# Mutating a minibinder against 4-oxalocrotonate tautomerase

The target is bacterial 4-oxalocrotonate tautomerase.

Target sequence: MPFVNVRLVAGPDQAKKDEMARKIADAIHTVNGSAKESVWVVFEEVAAEDWYLGERSVAEIRKSKK

Starting binder: SKEAEKLAKEIEEIAKENGVDISADVTLEKLPGTDEYAGRLSMYVYGPNPFPMEIEIIMTSPEDAMKALKLRMASLFKAGFFSPKKGLFN

A model of the two together, with the target as the first chain:
């Protein structure tokens, strides 16, 4: 049973996550014929303040670009 | 591995073809005590609203995990999920 974890910065709406999950299940079905219902896709959302690239959070990086 | 490094470069090229600037790293790991392999993509999307993302696919075939990573990422880039206009964060 294929398992997929997607760790991403919080922000995408549910419709975008729904579409991403569909495309992931489609890809796995294409690769090996697994029933799409047997594919587990889990979204692990992380606040921009909680995800660091070295010494700077994503939130800090985004603020500096705006 | 050589195959993981090749896949990371391929994913970066697919992103570039779709107007998205990323850096990618791919690892492939056999999960101890199981028949499963974890293919992991870590990527950083550059732009005005930059963000990291990590995707892990666990399957019993290492080739299938790598193919699924590639096919899925190609599909997502083509659909505009990472574009500045229609991307994940608007």
């Amino acid at each position: 049973m294929p398992f997929v974890n997607v760790r991403l910065v919080a922000g995408p709406d549910q419709a975008k996550k729904d579409e991403m999950a569909r495309k992931i299940a489609d890809a796995i079905h294409t690769v090996n014929g697994s029933a799409k219902e047997s594919v587990w896709v889990v979204f692990e959302e992380v606040a921009a303040e909680d995800w660091y690239l070295g010494e700077r959070s994503v939130a800090e990086i985004r603020k500096s670009k705006k | 591995s050589k195959e993981a490094e090749k896949l990371a470069k391929e994913i970066e090229e697919i992103a570039k073809e779709n107007g998205v600037d990323i850096s990618a790293d791919v690892t492939l790991e056999k999960l101890p005590g199981t028949d499963e392999y974890a293919g992991r993509l870590s990527m950083y999307v550059y732009g005005p609203n930059p963000f990291p993302m990590e995707i892990e696919i666990i399957m019993t075939s290492p080739e299938d995990a790598m193919k699924a990573l590639k096919l899925r990422m190609a599909s997502l880039f083509k659909a505009g999920f990472f574009s500045p206009k229609k991307g994940l964060f608007n």

All structures and binding outcomes here are computed predictions, not laboratory measurements.

## F51Y/E56V/M59Q

How does F51Y/E56V/M59Q compare with the starting binder?

Prediction: It comes out behind, so the start remains the working design. Y51 still touches target V9, and Q59 gains a hydrogen bond to target N32. V56 keeps the backbone bond to target N5, a strand pairing that needs no particular side chain. These contacts do not explain the decline.

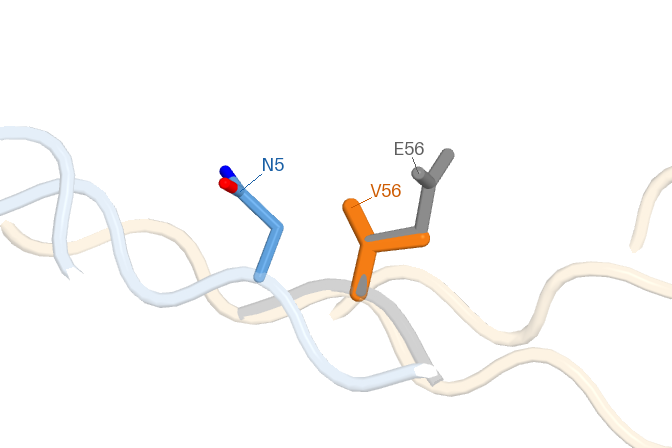
E56V beside target N5, with the old side chain gray, the new one orange and target residues blue. Dashes in these pictures mark polar contacts in a single prediction; the text follows the consensus of the predictions, so the two can differ.

## M53V/E56N/M59Q

What does M53V/E56N/M59Q do?

Prediction: It is predicted to bind far more weakly. M53 reaches target L8, whereas the shorter valine only grazes the target. N56 retains the backbone pairing and Q59 again bonds to target N32, leaving the lost hydrophobic contact as a plausible cause.

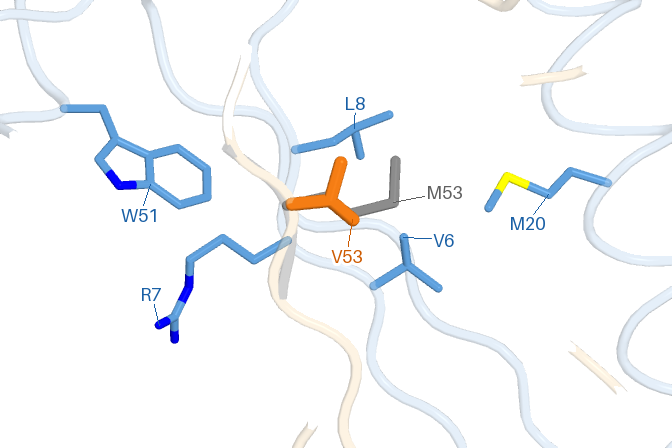
M53V among target V6, R7, L8, M20 and W51.

## N49E/E56W/N90Q

How does N49E/E56W/N90Q fare?

Prediction: It is inferior by the score. W56 lies against target N5 and R7, but E49 gives up asparagine's hydrogen bond to target R62. Despite their opposite charges, those two side chains hardly meet.

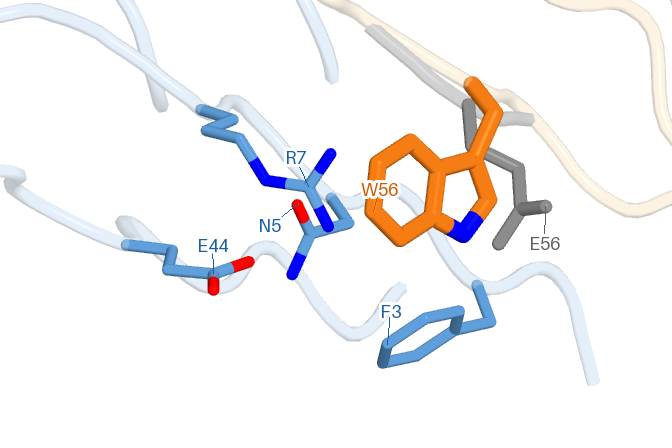
E56W with target F3, N5, R7 and E44.

## P50W/P52M/L88W

What follows from P50W/P52M/L88W?

Prediction: The variant is predicted to impair binding. Unlike proline, M52 has a backbone NH, and it pairs with target V9. However, W88 lacks leucine's contact with target K16, W50 leaves target K65, and neighboring binder N49 releases target R62. These losses may outweigh the gain.

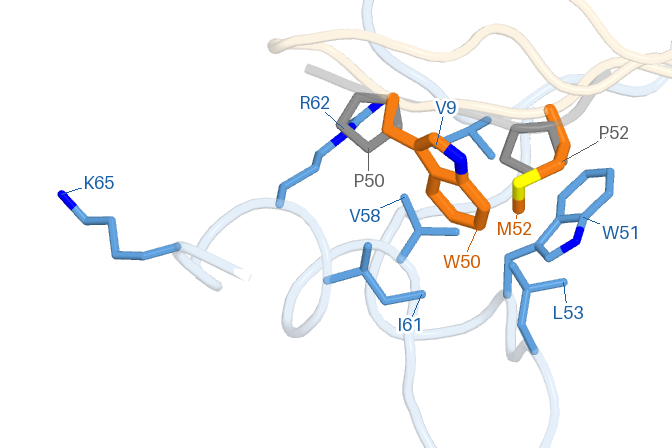
P52M and P50W near target V9, W51, L53, V58, I61 and R62.

## I57Y/I58W/F81E

Where does I57Y/I58W/F81E land?

Prediction: It comes out behind. Y57 and W58 preserve the strand contacts. F81 rests against target K16, E19, M20 and K23, while its replacement brings a negative charge near target E19, probably trading packing for repulsion.

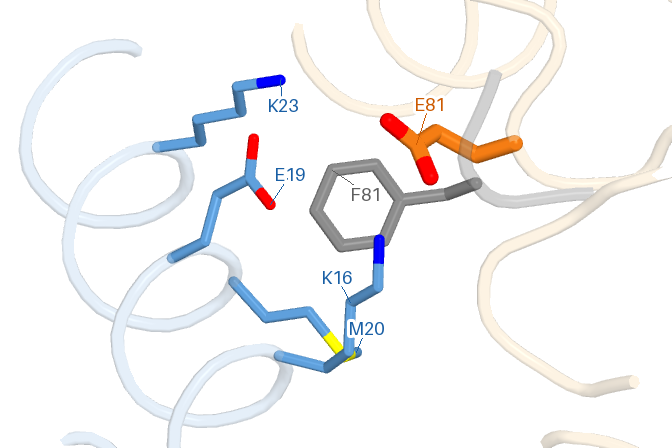
F81E with target K16, E19, M20 and K23.

## M59Y/D64Y/L88W

What is the effect of M59Y/D64Y/L88W?

Prediction: Weaker binding is predicted. Y59 hydrogen-bonds to target N32 and Y64 to the backbone of target I28, while W88 keeps leucine's partners. Elsewhere, binder L71, F81 and F89 each lose contact, suggesting that the added bulk disturbs the fit.

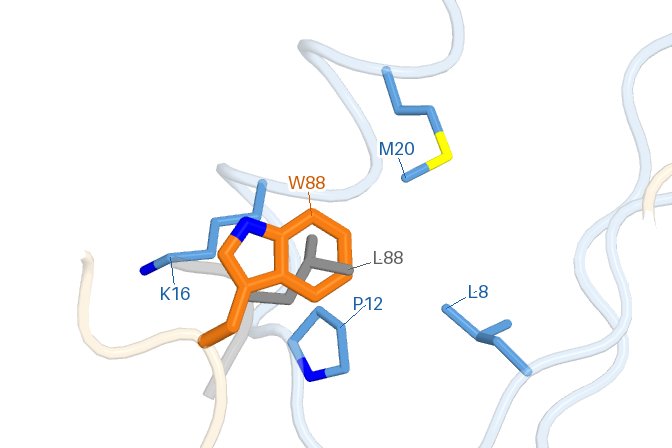
L88W with target L8, P12, K16 and M20.

## N49R/M59F/A79Y

How does N49R/M59F/A79Y compare?

Prediction: It is inferior by the score. F59 settles against target P2, I28 and N32, and Y79 against target E19 and K23. R49, though, replaces the hydrogen bond to target R62 with a likely unfavorable meeting of positive charges.

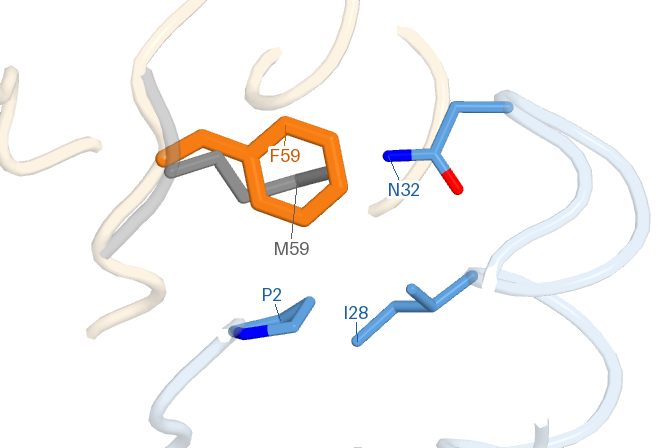
M59F with target P2, I28 and N32.

## Y44I/N49I/L71F

What happens with Y44I/N49I/L71F?

Prediction: The mutations are predicted to impair binding. I44 still meets target L53, and F71 target A27 and T30. Nonpolar I49 touches target R62 without the hydrogen bond, which may contribute, as may lost contacts at binder F81 and L88.

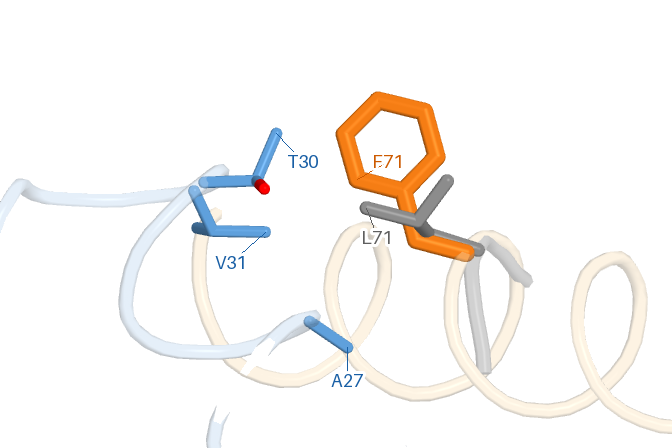
L71F beside target A27, T30 and V31.

## E36M/P50E/L88Q

How does E36M/P50E/L88Q perform?

Prediction: It falls behind the working design. E50 gains a salt bridge to target K65, but polar Q88 loses target P12 and M20, keeping only K16. That nonpolar patch plausibly suits leucine better.

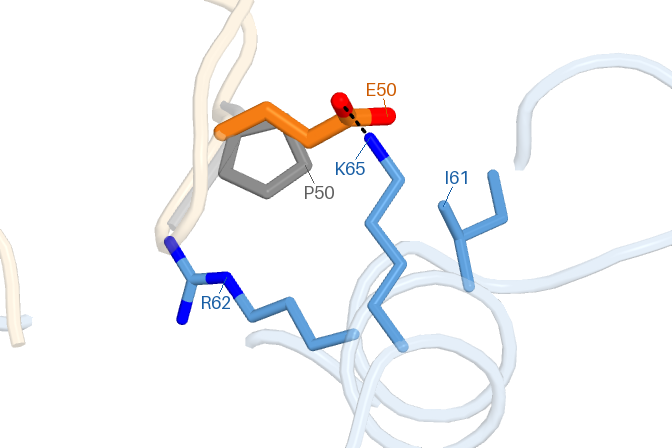
P50E with target I61, R62 and K65.

## E56H/G87W/F89W

What comes of E56H/G87W/F89W?

Prediction: It is predicted to bind more weakly. H56 preserves the backbone pairing, and W87 reaches target P12, K16 and M20. W89 loses phenylalanine's seat on target V9, G11 and P12, perhaps because the binder loop cannot accommodate both large rings.

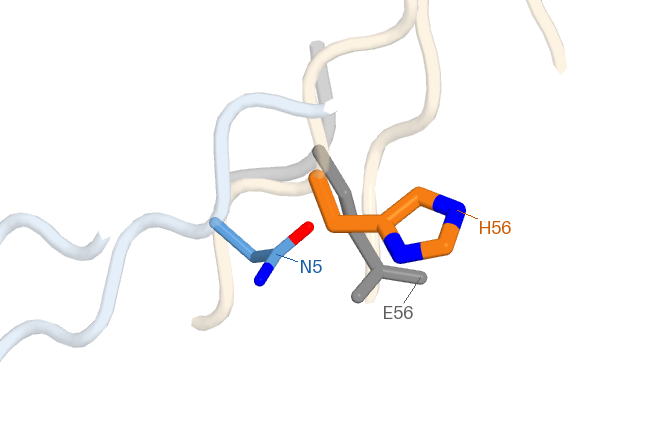
E56H beside target N5.

## M59V/F89H/N90L

How does M59V/F89H/N90L rank?

Prediction: It is inferior by the score. V59 touches target P2, but neither H89 nor L90 holds a lasting contact. Losing phenylalanine from the target's V9 to P12 stretch is again a possible cause.

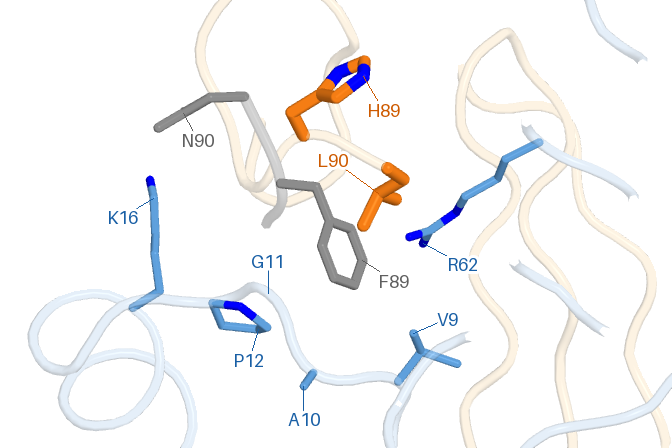
F89H and N90L near target V9, G11, P12 and K16.

## A74S/F81M/K85E

What does A74S/F81M/K85E do?

Prediction: It is predicted to improve binding and becomes the working design. Flexible, uncharged M81 retains target K16, E19 and M20 but lets go of K23. S74 and E85 have no persistent target partners, so the contacts neither explain the gain nor single out a mutation.

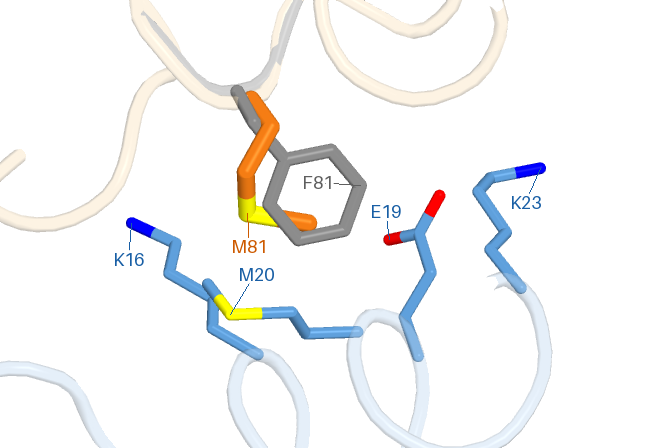
F81M with target K16, E19, M20 and K23.

## P52V/E54D/L88S

How does P52V/E54D/L88S fare on this background?

Prediction: It comes out behind and adopts a different pose. The backbone of V52 now pairs with target R7, and that of D54 with target N5, suggesting a slipped strand register. The salt bridge from E54 to target R7 disappears, and small S88 no longer covers target P12 and M20.

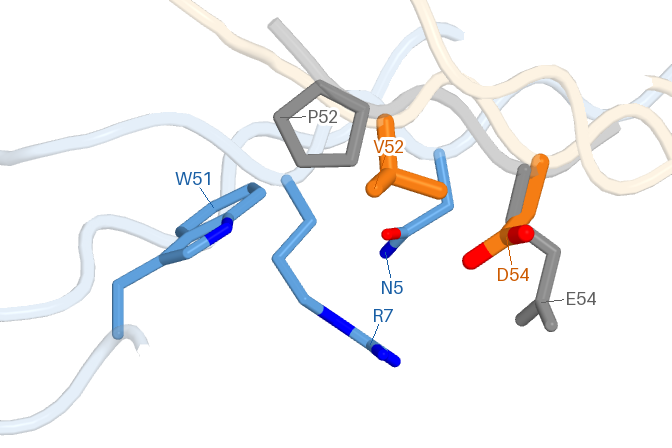
P52V and E54D near target N5, R7 and W51, with the old binder laid onto the new pose.

## P52I/M59F/F89Y

What results from P52I/M59F/F89Y?

Prediction: Much weaker binding is predicted. I52 and Y89 both add hydrogen bonds to the backbone of target V9, and F59 meets target I28. Binder N49 loses its packing against target R62, but the contacts hardly account for so large a drop.

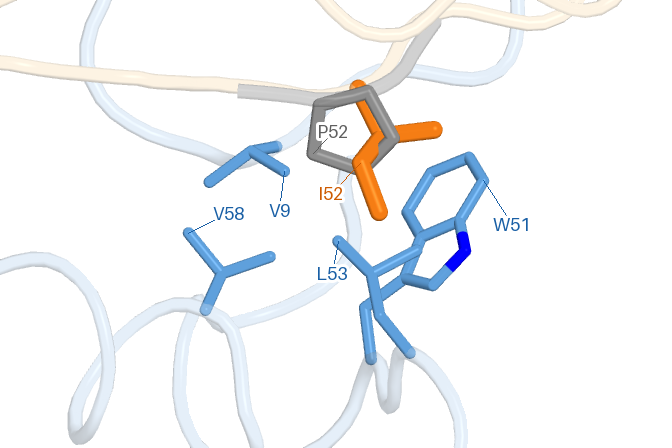
P52I with target V9, W51, L53 and V58.

## E13K/P48E/R72I

Where does E13K/P48E/R72I land?

Prediction: It is far superior by the score, and all three mutations carry forward. I72 touches target I24, as arginine does, E48 only skirts target K65 and K66, and K13 has no stable target contact. Binder I55 gains target V6 while binder M53 loses target L8. Removing a positive charge beside a hydrophobic residue may help, as may placing an acid near lysines, but neither is tested alone.

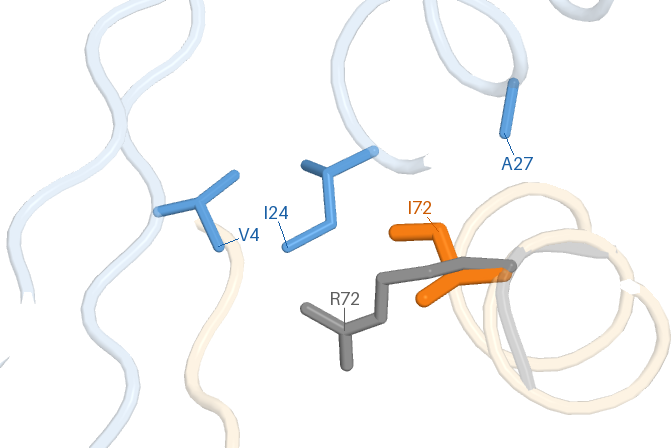
R72I with target V4, I24 and A27.

## I72E/L76T/F89Y

How does I72E/L76T/F89Y compare?

Prediction: It comes out about level and is not kept. E72 still meets target I24, T76 retains target M20 and K23, and Y89 adds a bond to the backbone of target V9. Tolerance of glutamate suggests that binder position 72 need not be hydrophobic.

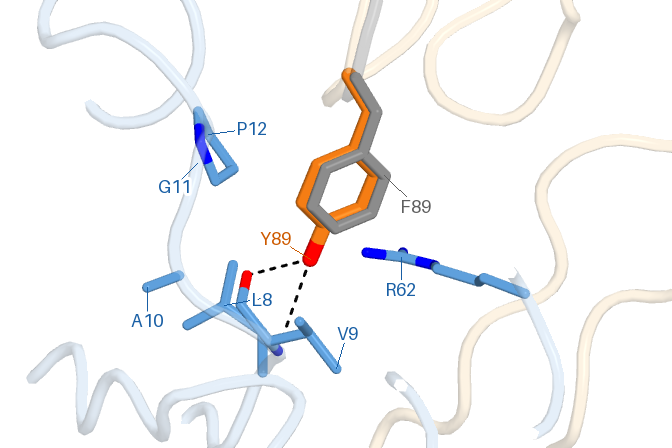
F89Y near target V9, G11 and P12.

## E56D/K67S/I72V

What is the effect of E56D/K67S/I72V?

Prediction: Predicted binding is essentially unchanged, and the working design stays. D56 pairs with target N5, S67 touches target V31, and V72 touches target I24, so shorter side chains appear sufficient here.

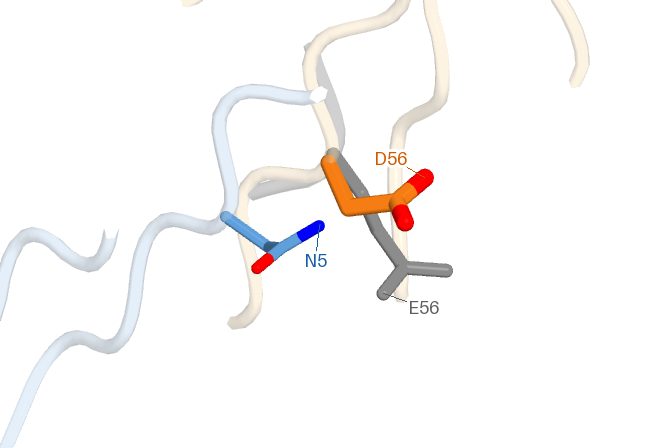
E56D beside target N5.

## F51D/E56P/I57M

What happens with F51D/E56P/I57M?

Prediction: It comes out far behind. D51 exchanges contact with target V9 for a salt bridge to target R62, which loses its hydrogen bonds to binder N49 and P50. M57 loosens from target V4. P56 keeps a backbone bond to target N5, although proline lacks an NH and may strain the strand.

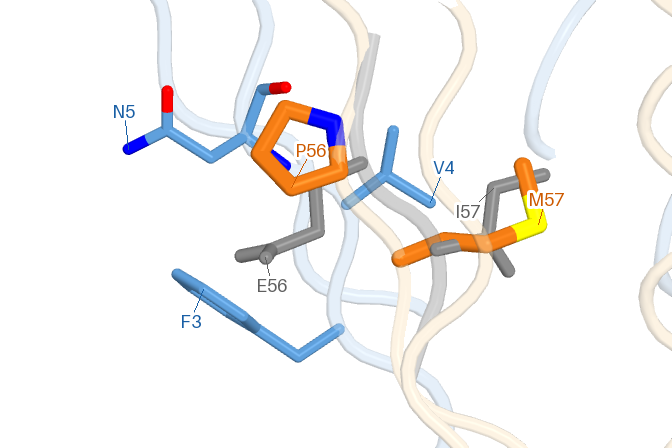
E56P and I57M with target F3, V4 and N5.

## The final design

The best design overall combines A74S/F81M/K85E with E13K/P48E/R72I. Its interface is confidently modelled, and it is predicted to bind far more tightly than the start.

Final sequence: SKEAEKLAKEIEKIAKENGVDISADVTLEKLPGTDEYAGRLSMYVYGENPFPMEIEIIMTSPEDAMKALKLIMSSLFKAGMFSPEKGLFN

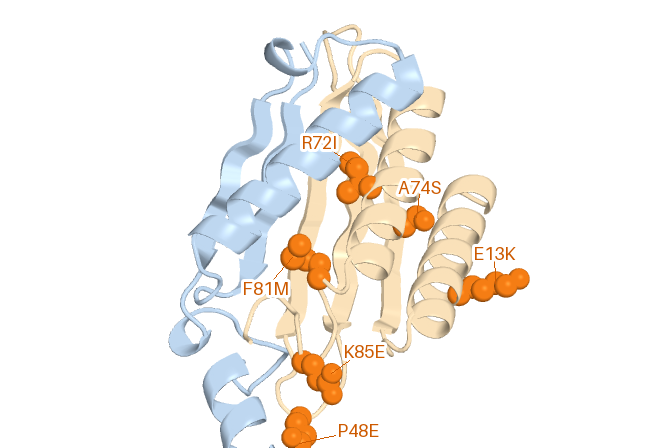
The final complex, with the target pale blue, the binder pale orange and the mutated side chains as orange spheres.

## What does this target want from a binder?

The predictions favor a binder strand whose backbone at 54, 56 and 58 pairs with target R7, N5 and F3. E54 adds a salt bridge, while hydrophobic F51, P52, I55 and I57 cover the neighboring surface. Just before the strand, binder N49 and the backbone of P50 hydrogen-bond to target R62.

Along the target helix, the favored binder offers nonpolar L71, L76 and M81, with isoleucine, valine or glutamate all tolerated at 72 in place of arginine. Binder L88 and F89 supply an aliphatic side chain and an aromatic ring around target P12.

Because the mutations come in groups, preferences at single positions remain inferences. The predictions argue against replacing binder N49 or P52, putting like charges beside target E19 or R62, and making binder position 88 polar. Extra aromatic bulk or a new hydrogen bond brings no predicted benefit in these variants when existing contacts are lost along the way.